A nanobody against the glycine cleavage system H protein

The surface that this nanobody covered on the glycine cleavage system H protein of Acholeplasmataceae was made of two helical stretches, a piece of strand and nearby loops, with hydrophobic side chains lying among acidic ones. No binding was measured; all structures and outcomes here were computed predictions.

Target sequence: MKKFHKNHLWIKIEGNTAKVGLTSFKLADIGALNFLDLPEEGTRVLKDEGFGSYESTKTTGTFISPVSGVITKVNKDILDNPSSYDMMASEEAILELSDINLDEVNELLTEEEYEAYLENIEH

Starting nanobody sequence: QVQLQESGGGLVQPGGSLRLSCAASGDFSSVKAVGWYRQAPGHQRELVAVKLSKLPASYTESVKGRFTISRDNARKMVYLQMNSLKPEDTAVYYCNARLSYLLGTSADKYNYWGQGTQVTVSS

The predicted pose of the binder on its target:
Amino acid sequence: MKKFHKNHLWIKIEGNTAKVGLTSFKLADIGALNFLDLPEEGTRVLKDEGFGSYESTKTTGTFISPVSGVITKVNKDILDNPSSYDMMASEEAILELSDINLDEVNELLTEEEYEAYLENIEH
Amino acid sequence: QVQLQESGGGLVQPGGSLRLSCAASGDFSSVKAVGWYRQAPGHQRELVAVKLSKLPASYTESVKGRFTISRDNARKMVYLQMNSLKPEDTAVYYCNARLSYLLGTSADKYNYWGQGTQVTVSS
Repeated sequence: MKKFHKNHLWIKIEGNTAKVGLTSFKLADIGALNFLDLPEEGTRVLKDEGFGSYESTKTTGTFISPVSGVITKVNKDILDNPSSYDMMASEEAILELSDINLDEVNELLTEEEYEAYLENIEH
Repeated sequence: QVQLQESGGGLVQPGGSLRLSCAASGDFSSVKAVGWYRQAPGHQRELVAVKLSKLPASYTESVKGRFTISRDNARKMVYLQMNSLKPEDTAVYYCNARLSYLLGTSADKYNYWGQGTQVTVSS
């Protein structure tokens, strides 16, 4: 099951585990990534709180978690080569979570709701 | 529904230029992303260039600085200007239009394709 957050992260949920990445819209909007700073595996993240940061050719920003959980995996290939993570690679996850709060998943946007949100901010 | 028809392919010498055109019919105003893909014999189809909404275009590394995608809403056209052509650019080029702001999703029902146009760069 795939869900979206207004901060432009997608989350793929399977049971109480999940993969998290940036949407193609976000990747197109920020431009080429120079650097990502993500927490160590084992770190607990909280819904709607900052957990990491990025720097791109165009801007800097903070990653906001779509759900609470524990980081079980960080994508080392992306950390080692951030510029490879562009809108064409948007299906790649930046990290994986376990022990996610399933009640928080219900507050996330469906694909249709996220598309409607994007339509509003583009107009 | 959107229907796409490519033109402008052909035979060109290395270092030459071609401009591919893609004529759209139907509801082009609903198209959120336009793109060009290519497929060489024995290779998978690859995304070459994509323009999402009003955001800057993105290009595969091998064509950056040489290719330019553009969109003309009044004429319902998508273009790919290809400069400094190389033999490795030889492929069938496909125009793509998406009703979604999201790339790399499983929402193929929002994807429309042309029939392709052959570009051959002879050495």

Numbering runs sequentially along each chain, without an antibody scheme. At the start, the binder's CDR3 loop lay against the target helix carrying Glu115 and Leu118, CDR2 covered the target's Phe25 and Met87, and CDR1 reached the target's Glu119.

The first step was Y101H/G104R, in CDR3. The binder's Tyr101 had packed against the target's Phe25, Glu115, Leu118, Glu119 and Glu122, hydrogen bonding to Glu119 and, through its backbone, to Ser24 and Glu115. Gly104 had grazed the target's Glu91. The variant was expected to fall short of the starting design in binding. His101 kept the backbone bonds but lost Glu119 and Glu122, while Arg104 formed a salt bridge with Glu91. The smaller ring's shorter reach may have cost more than that bridge repaid, although the two mutations were not separated.

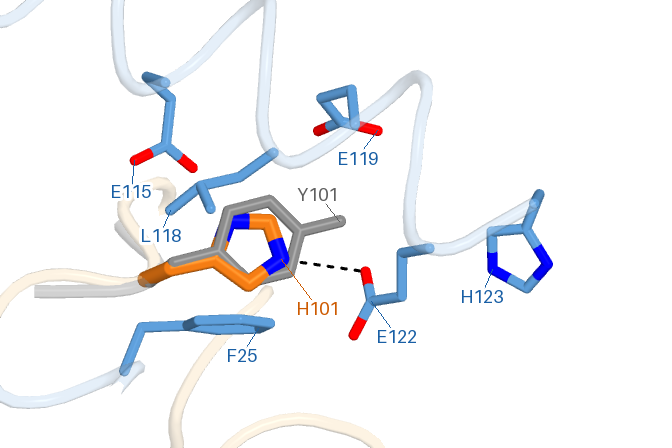
Y101H near the target's Phe25, Glu115, Leu118, Glu119 and Glu122, with the old side chain gray, the new one orange and target residues blue. Dashes in these pictures mark polar contacts in a single prediction; the text counts only contacts that most of the models share.

The next step, Y101N, replaced the same broadly packed tyrosine on its own. This was predicted to make the nanobody bind worse. Asn101 only brushed the target's Ser24, Phe25, Glu115 and Leu118, suggesting that a small polar side chain could not cover the surface the aromatic ring had spanned.

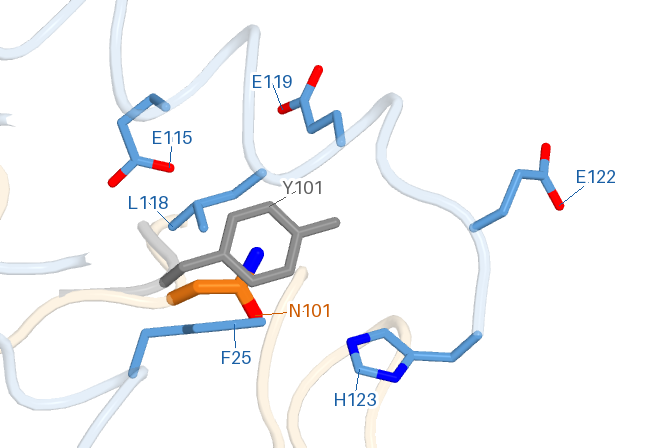
Y101N with the target's Phe25, Glu115, Leu118, Glu119 and Glu122.

K32H/S58P/L102F changed all three binding loops. In CDR1, Lys32 had formed a salt bridge with the target's Glu119; in CDR2, Ser58 had rested on Met87; and in CDR3, Leu102 had packed against Phe4, Glu111, Tyr114 and Glu115. Engagement with the target likely faded sharply. The variant could not be placed reliably, so there were no new contacts to read and no single mutation to blame.

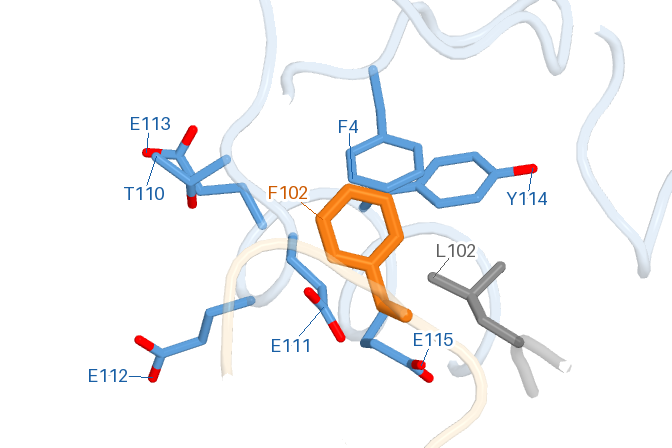
L102F laid onto the earlier design's pose, near the target's Phe4, Glu111, Tyr114 and Glu115.

K32Y then changed only the lysine that paired with the target's Glu119. Given this mutation, binding was expected to fall far below that of the best design so far. No dependable bound arrangement emerged. Tyrosine is bulky and uncharged, so the likeliest explanation was the loss of a positive charge facing an acidic helix.

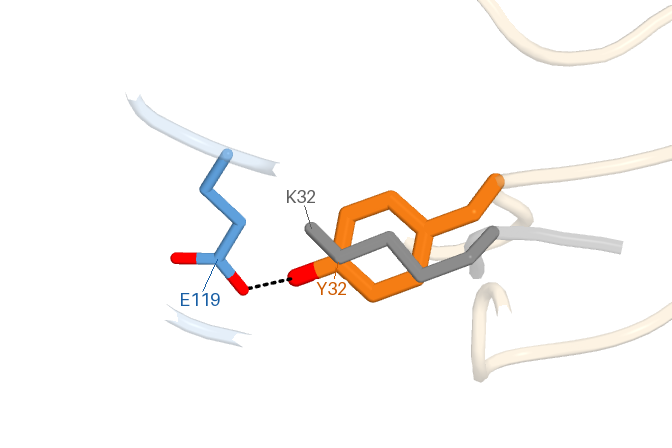
K32Y beside the target's Glu119.

Y101K/L102H replaced the CDR3 tyrosine lying across the target's Leu118 and the leucine set against its Phe4 and Tyr114. The pair was predicted to make binding much worse. The modelled complex was too uncertain to interpret, but both mutations put more polar side chains where hydrophobic packing had been. A positive charge was evidently not enough to rescue the pair, even on this acidic surface.

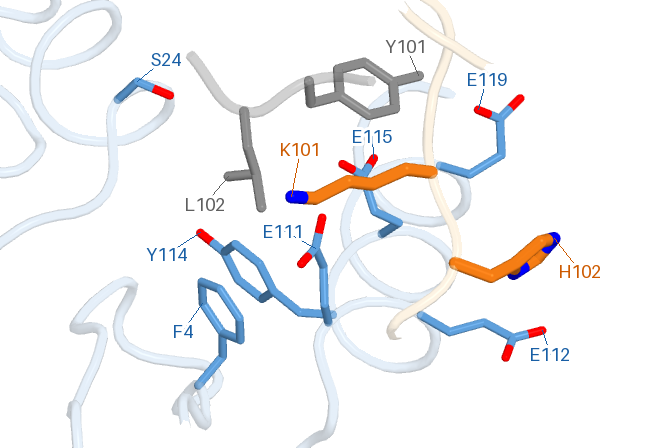
Y101K/L102H laid onto the earlier design's pose, with the target's Phe4, Glu111, Tyr114, Glu115 and Glu119.

L102Y changed only the leucine that sat among the target's Phe4, Glu111, Tyr114 and Glu115. The variant's hold on the target likely weakened greatly, and its position was again unresolved. Together with the earlier phenylalanine and histidine variants, this suggested that the site suited a branched aliphatic side chain better than a flat ring, though only tyrosine was tried alone.

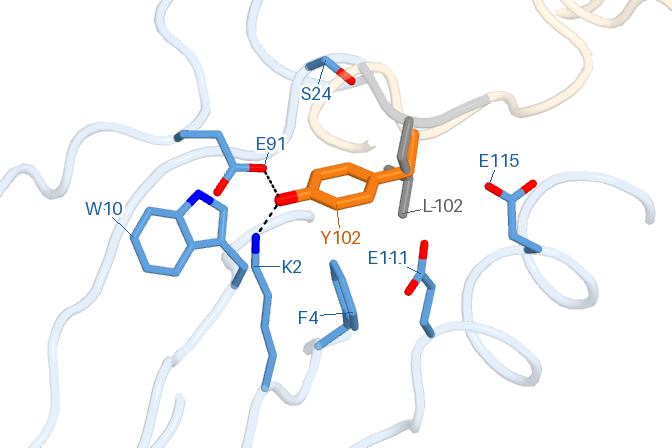
L102Y with the target's Phe4, Trp10, Ser24, Glu111 and Glu115.

G104L/T105L lay further along CDR3, where Gly104 had skimmed the target's Glu91 and Thr105 had lightly met Glu91 and Glu111. This variant was expected to bind less well than the best design so far. Yet Leu104 packed on Glu91, and Leu105 reached the target's Lys2, Phe4 and Trp10. These added contacts did not explain the decline; replacing a flexible glycine may have strained the loop.

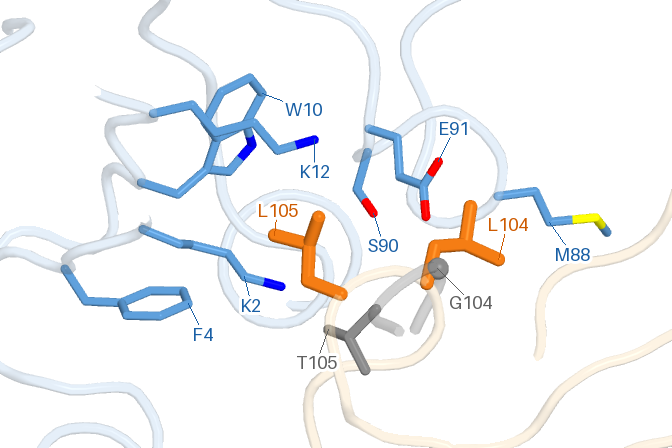
T105L and G104L near the target's Lys2, Phe4, Trp10 and Glu91.

In the step S53G/L55K/Y101I, two CDR2 residues changed along with the tyrosine spanning the target's Phe25 and Leu118. Ser53 had hydrogen bonded to the target's Glu122, and Leu55 had packed on Phe25, Ala28 and Asp29. The mutations were predicted to make the nanobody bind far worse. No trustworthy complex was obtained. Losing the tyrosine ring was a plausible cause, but the other mutations could also have contributed.

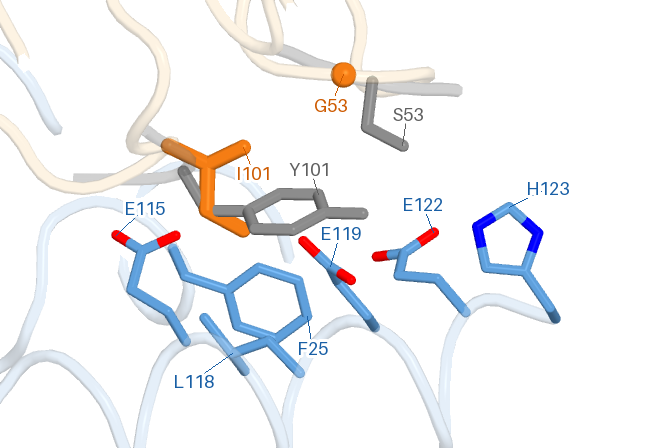
Y101I and S53G with the target's Phe25, Glu115, Leu118, Glu119 and Glu122.

K32N/T105Y replaced the lysine paired with the target's Glu119 and the threonine lying loosely by Glu91 and Glu111. Engagement likely dropped steeply, and the binder's placement was left in doubt. Asparagine cannot form a salt bridge, so the result agreed with K32Y, although Tyr105 may have carried its own cost.

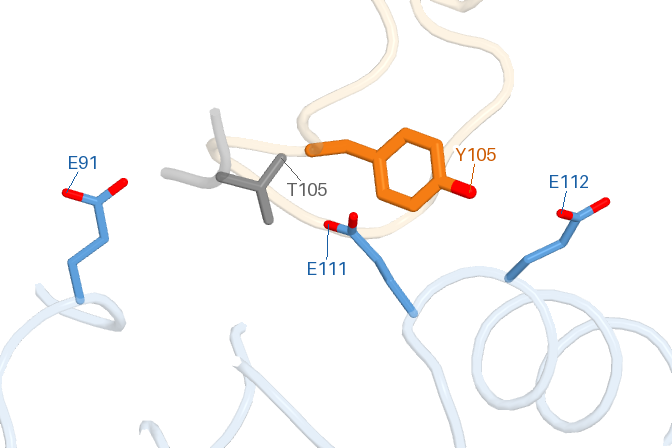
T105Y near the target's Glu91, Glu111 and Glu112.

Next came S58T/R98N. Ser58 in CDR2 had packed on the target's Met87, while Arg98 in CDR3 had made no lasting contact. The variant was expected to surpass the starting design in binding, and it became the best design so far. Thr58 touched both Asp86 and Met87, and Asn98 stayed clear of the target. The binder's Val50 gained Met88 and its Leu52 gained Ser24, while Tyr101 gave up its contacts with Ser24 and Phe25. Threonine's extra methyl group may have fitted the methionine loop more snugly, but an indirect effect of R98N remained possible.

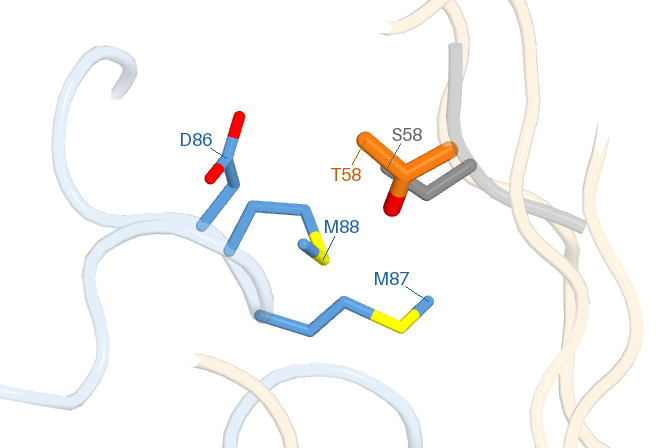
S58T against the target's Asp86, Met87 and Met88.

On this new background, L55S/Y101L shortened the leucine touching the target's Phe25, Ala28 and Asp29 and replaced the tyrosine running from Glu115 to Glu122. This was predicted to make binding far worse. Ser55 kept only Ala28. Leu101 packed on Phe25, Leu118 and Glu122 but lost the hydrogen bonds to Glu115 and Glu119, and the binder's Lys32 lost its salt bridge. Hydrophobicity alone seemed insufficient at position 101, though the shrinking of residue 55 may have shared the blame.

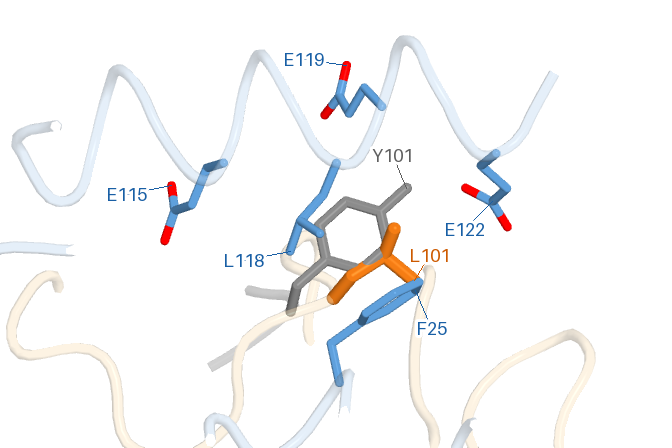
Y101L with the target's Phe25, Glu115, Leu118, Glu119 and Glu122.

L55R changed only that CDR2 leucine resting on the target's Phe25, Ala28 and Asp29. Engagement likely intensified, and the mutation was carried forward. Arg55 preserved this packing and added salt bridges to Asp29 and Glu122. Nearby, the binder's Tyr101 regained Phe25, while Leu103 lost its backbone bond to Ser90. Arginine probably suited the site because its long stem could pack like leucine while its charged tip reached the flanking acids. Lysine had appeared here only alongside other mutations, including loss of Tyr101, so its own merit stayed unknown.

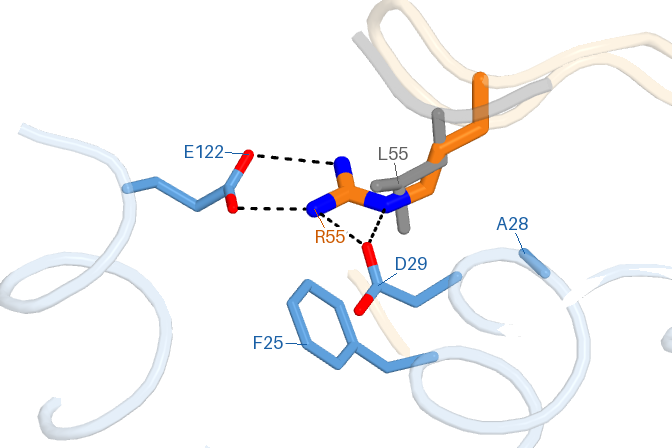
L55R among the target's Phe25, Ala28, Asp29 and Glu122.

K54P/A57P/G104S followed. By then neither Lys54 nor Ala57 in CDR2 touched the target consistently, and Gly104 only grazed its Glu91. The variant was expected to outdo the best design so far in binding, and all three mutations were kept. None of the new residues made a stable contact, and the binder's Leu103 lost its packing on Ser24, so contacts did not account for the gain. Prolines restrict the backbone and may have held CDR2 in its bound shape, but no variant isolated that effect.

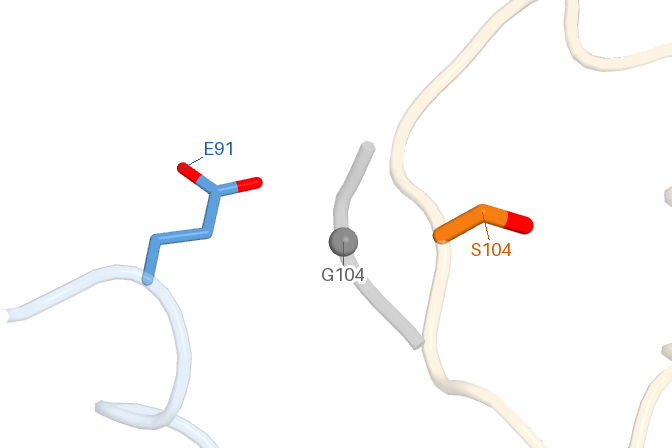
G104S near the target's Glu91.

L52S/T105I replaced a CDR2 leucine packed on the target's Phe25 and Met87, and a CDR3 threonine now free of the target. The pair was predicted to make the nanobody bind much worse. The binder shifted, leaving Ser52 just within reach of Glu122 and Ile105 on Met88. The binder's Val50 lost both methionines, and Lys32 lost Glu119. Leu52 had probably steadied the complex by bridging two hydrophobic patches, although Ile105 might also have driven the shift.

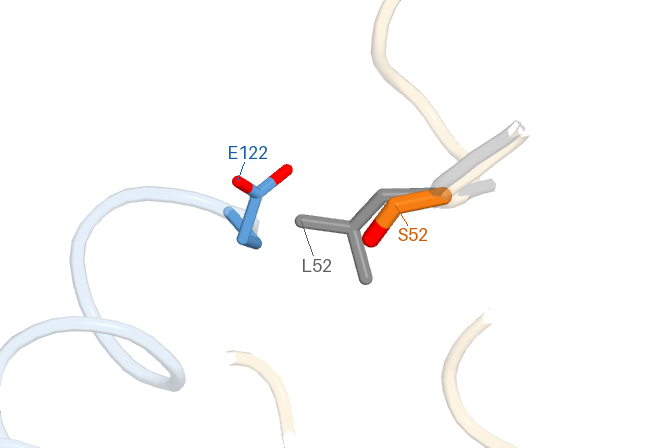
L52S with the target's Glu122, the old binder laid onto the new pose.

P56S replaced a CDR2 proline that had only just reached the target's Lys58. Engagement likely remained about steady, and the mutation was not kept. Ser56 made no persistent contact, while the binder's Ser106 gained a hydrogen bond to Glu111. Position 56 appeared peripheral enough to accept either residue.

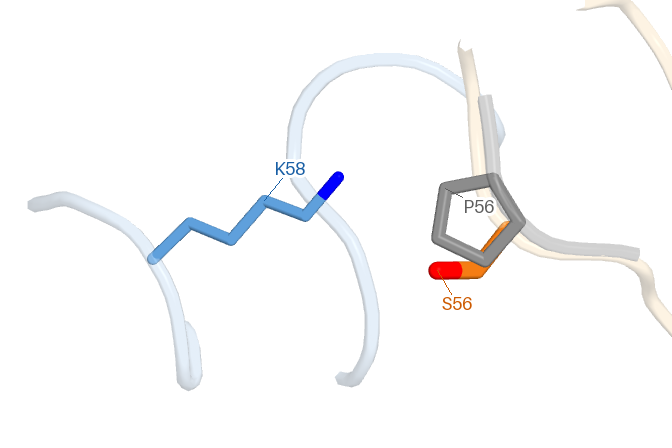
P56S near the target's Lys58.

The best design overall carried K54P/L55R/A57P/S58T/R98N/G104S. It was predicted to bind far better than the starting nanobody, with a confidently modelled interface.

Final nanobody sequence: QVQLQESGGGLVQPGGSLRLSCAASGDFSSVKAVGWYRQAPGHQRELVAVKLSPRPPTYTESVKGRFTISRDNARKMVYLQMNSLKPEDTAVYYCNANLSYLLSTSADKYNYWGQGTQVTVSS

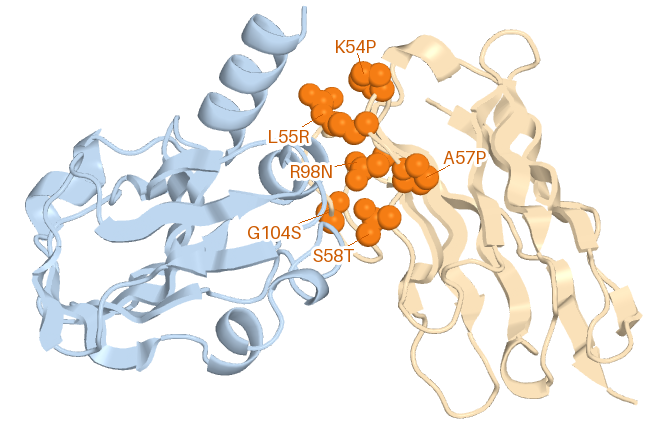
The whole final complex, with the target pale blue, the binder pale orange and side chains that differ from the start as orange spheres.

Taken together, the predictions favored hydrophobic packing bordered by well-placed positive charges. In the binder's CDR3, they favored tyrosine at 101 across the target's Phe25, Leu118 and neighboring glutamates, and leucine at 102 against Phe4 and Tyr114. Ser100 and Leu103, never varied, added hydrogen bonds to Glu115 and Ser24, respectively. The target's methionine loop was covered by the binder's Leu47, Val50, Leu52, Thr58 and Leu103. For charge, the predictions favored Lys32 facing the target's Glu119 and Arg55 between its Asp29 and Glu122, perhaps supported by a proline-stiffened CDR2. They argued against neutral replacements at 32, smaller residues at 101 and rings at 102 and, less certainly because the mutations came in combinations, against serine at 52 or 55 and bulky side chains at 104 and 105.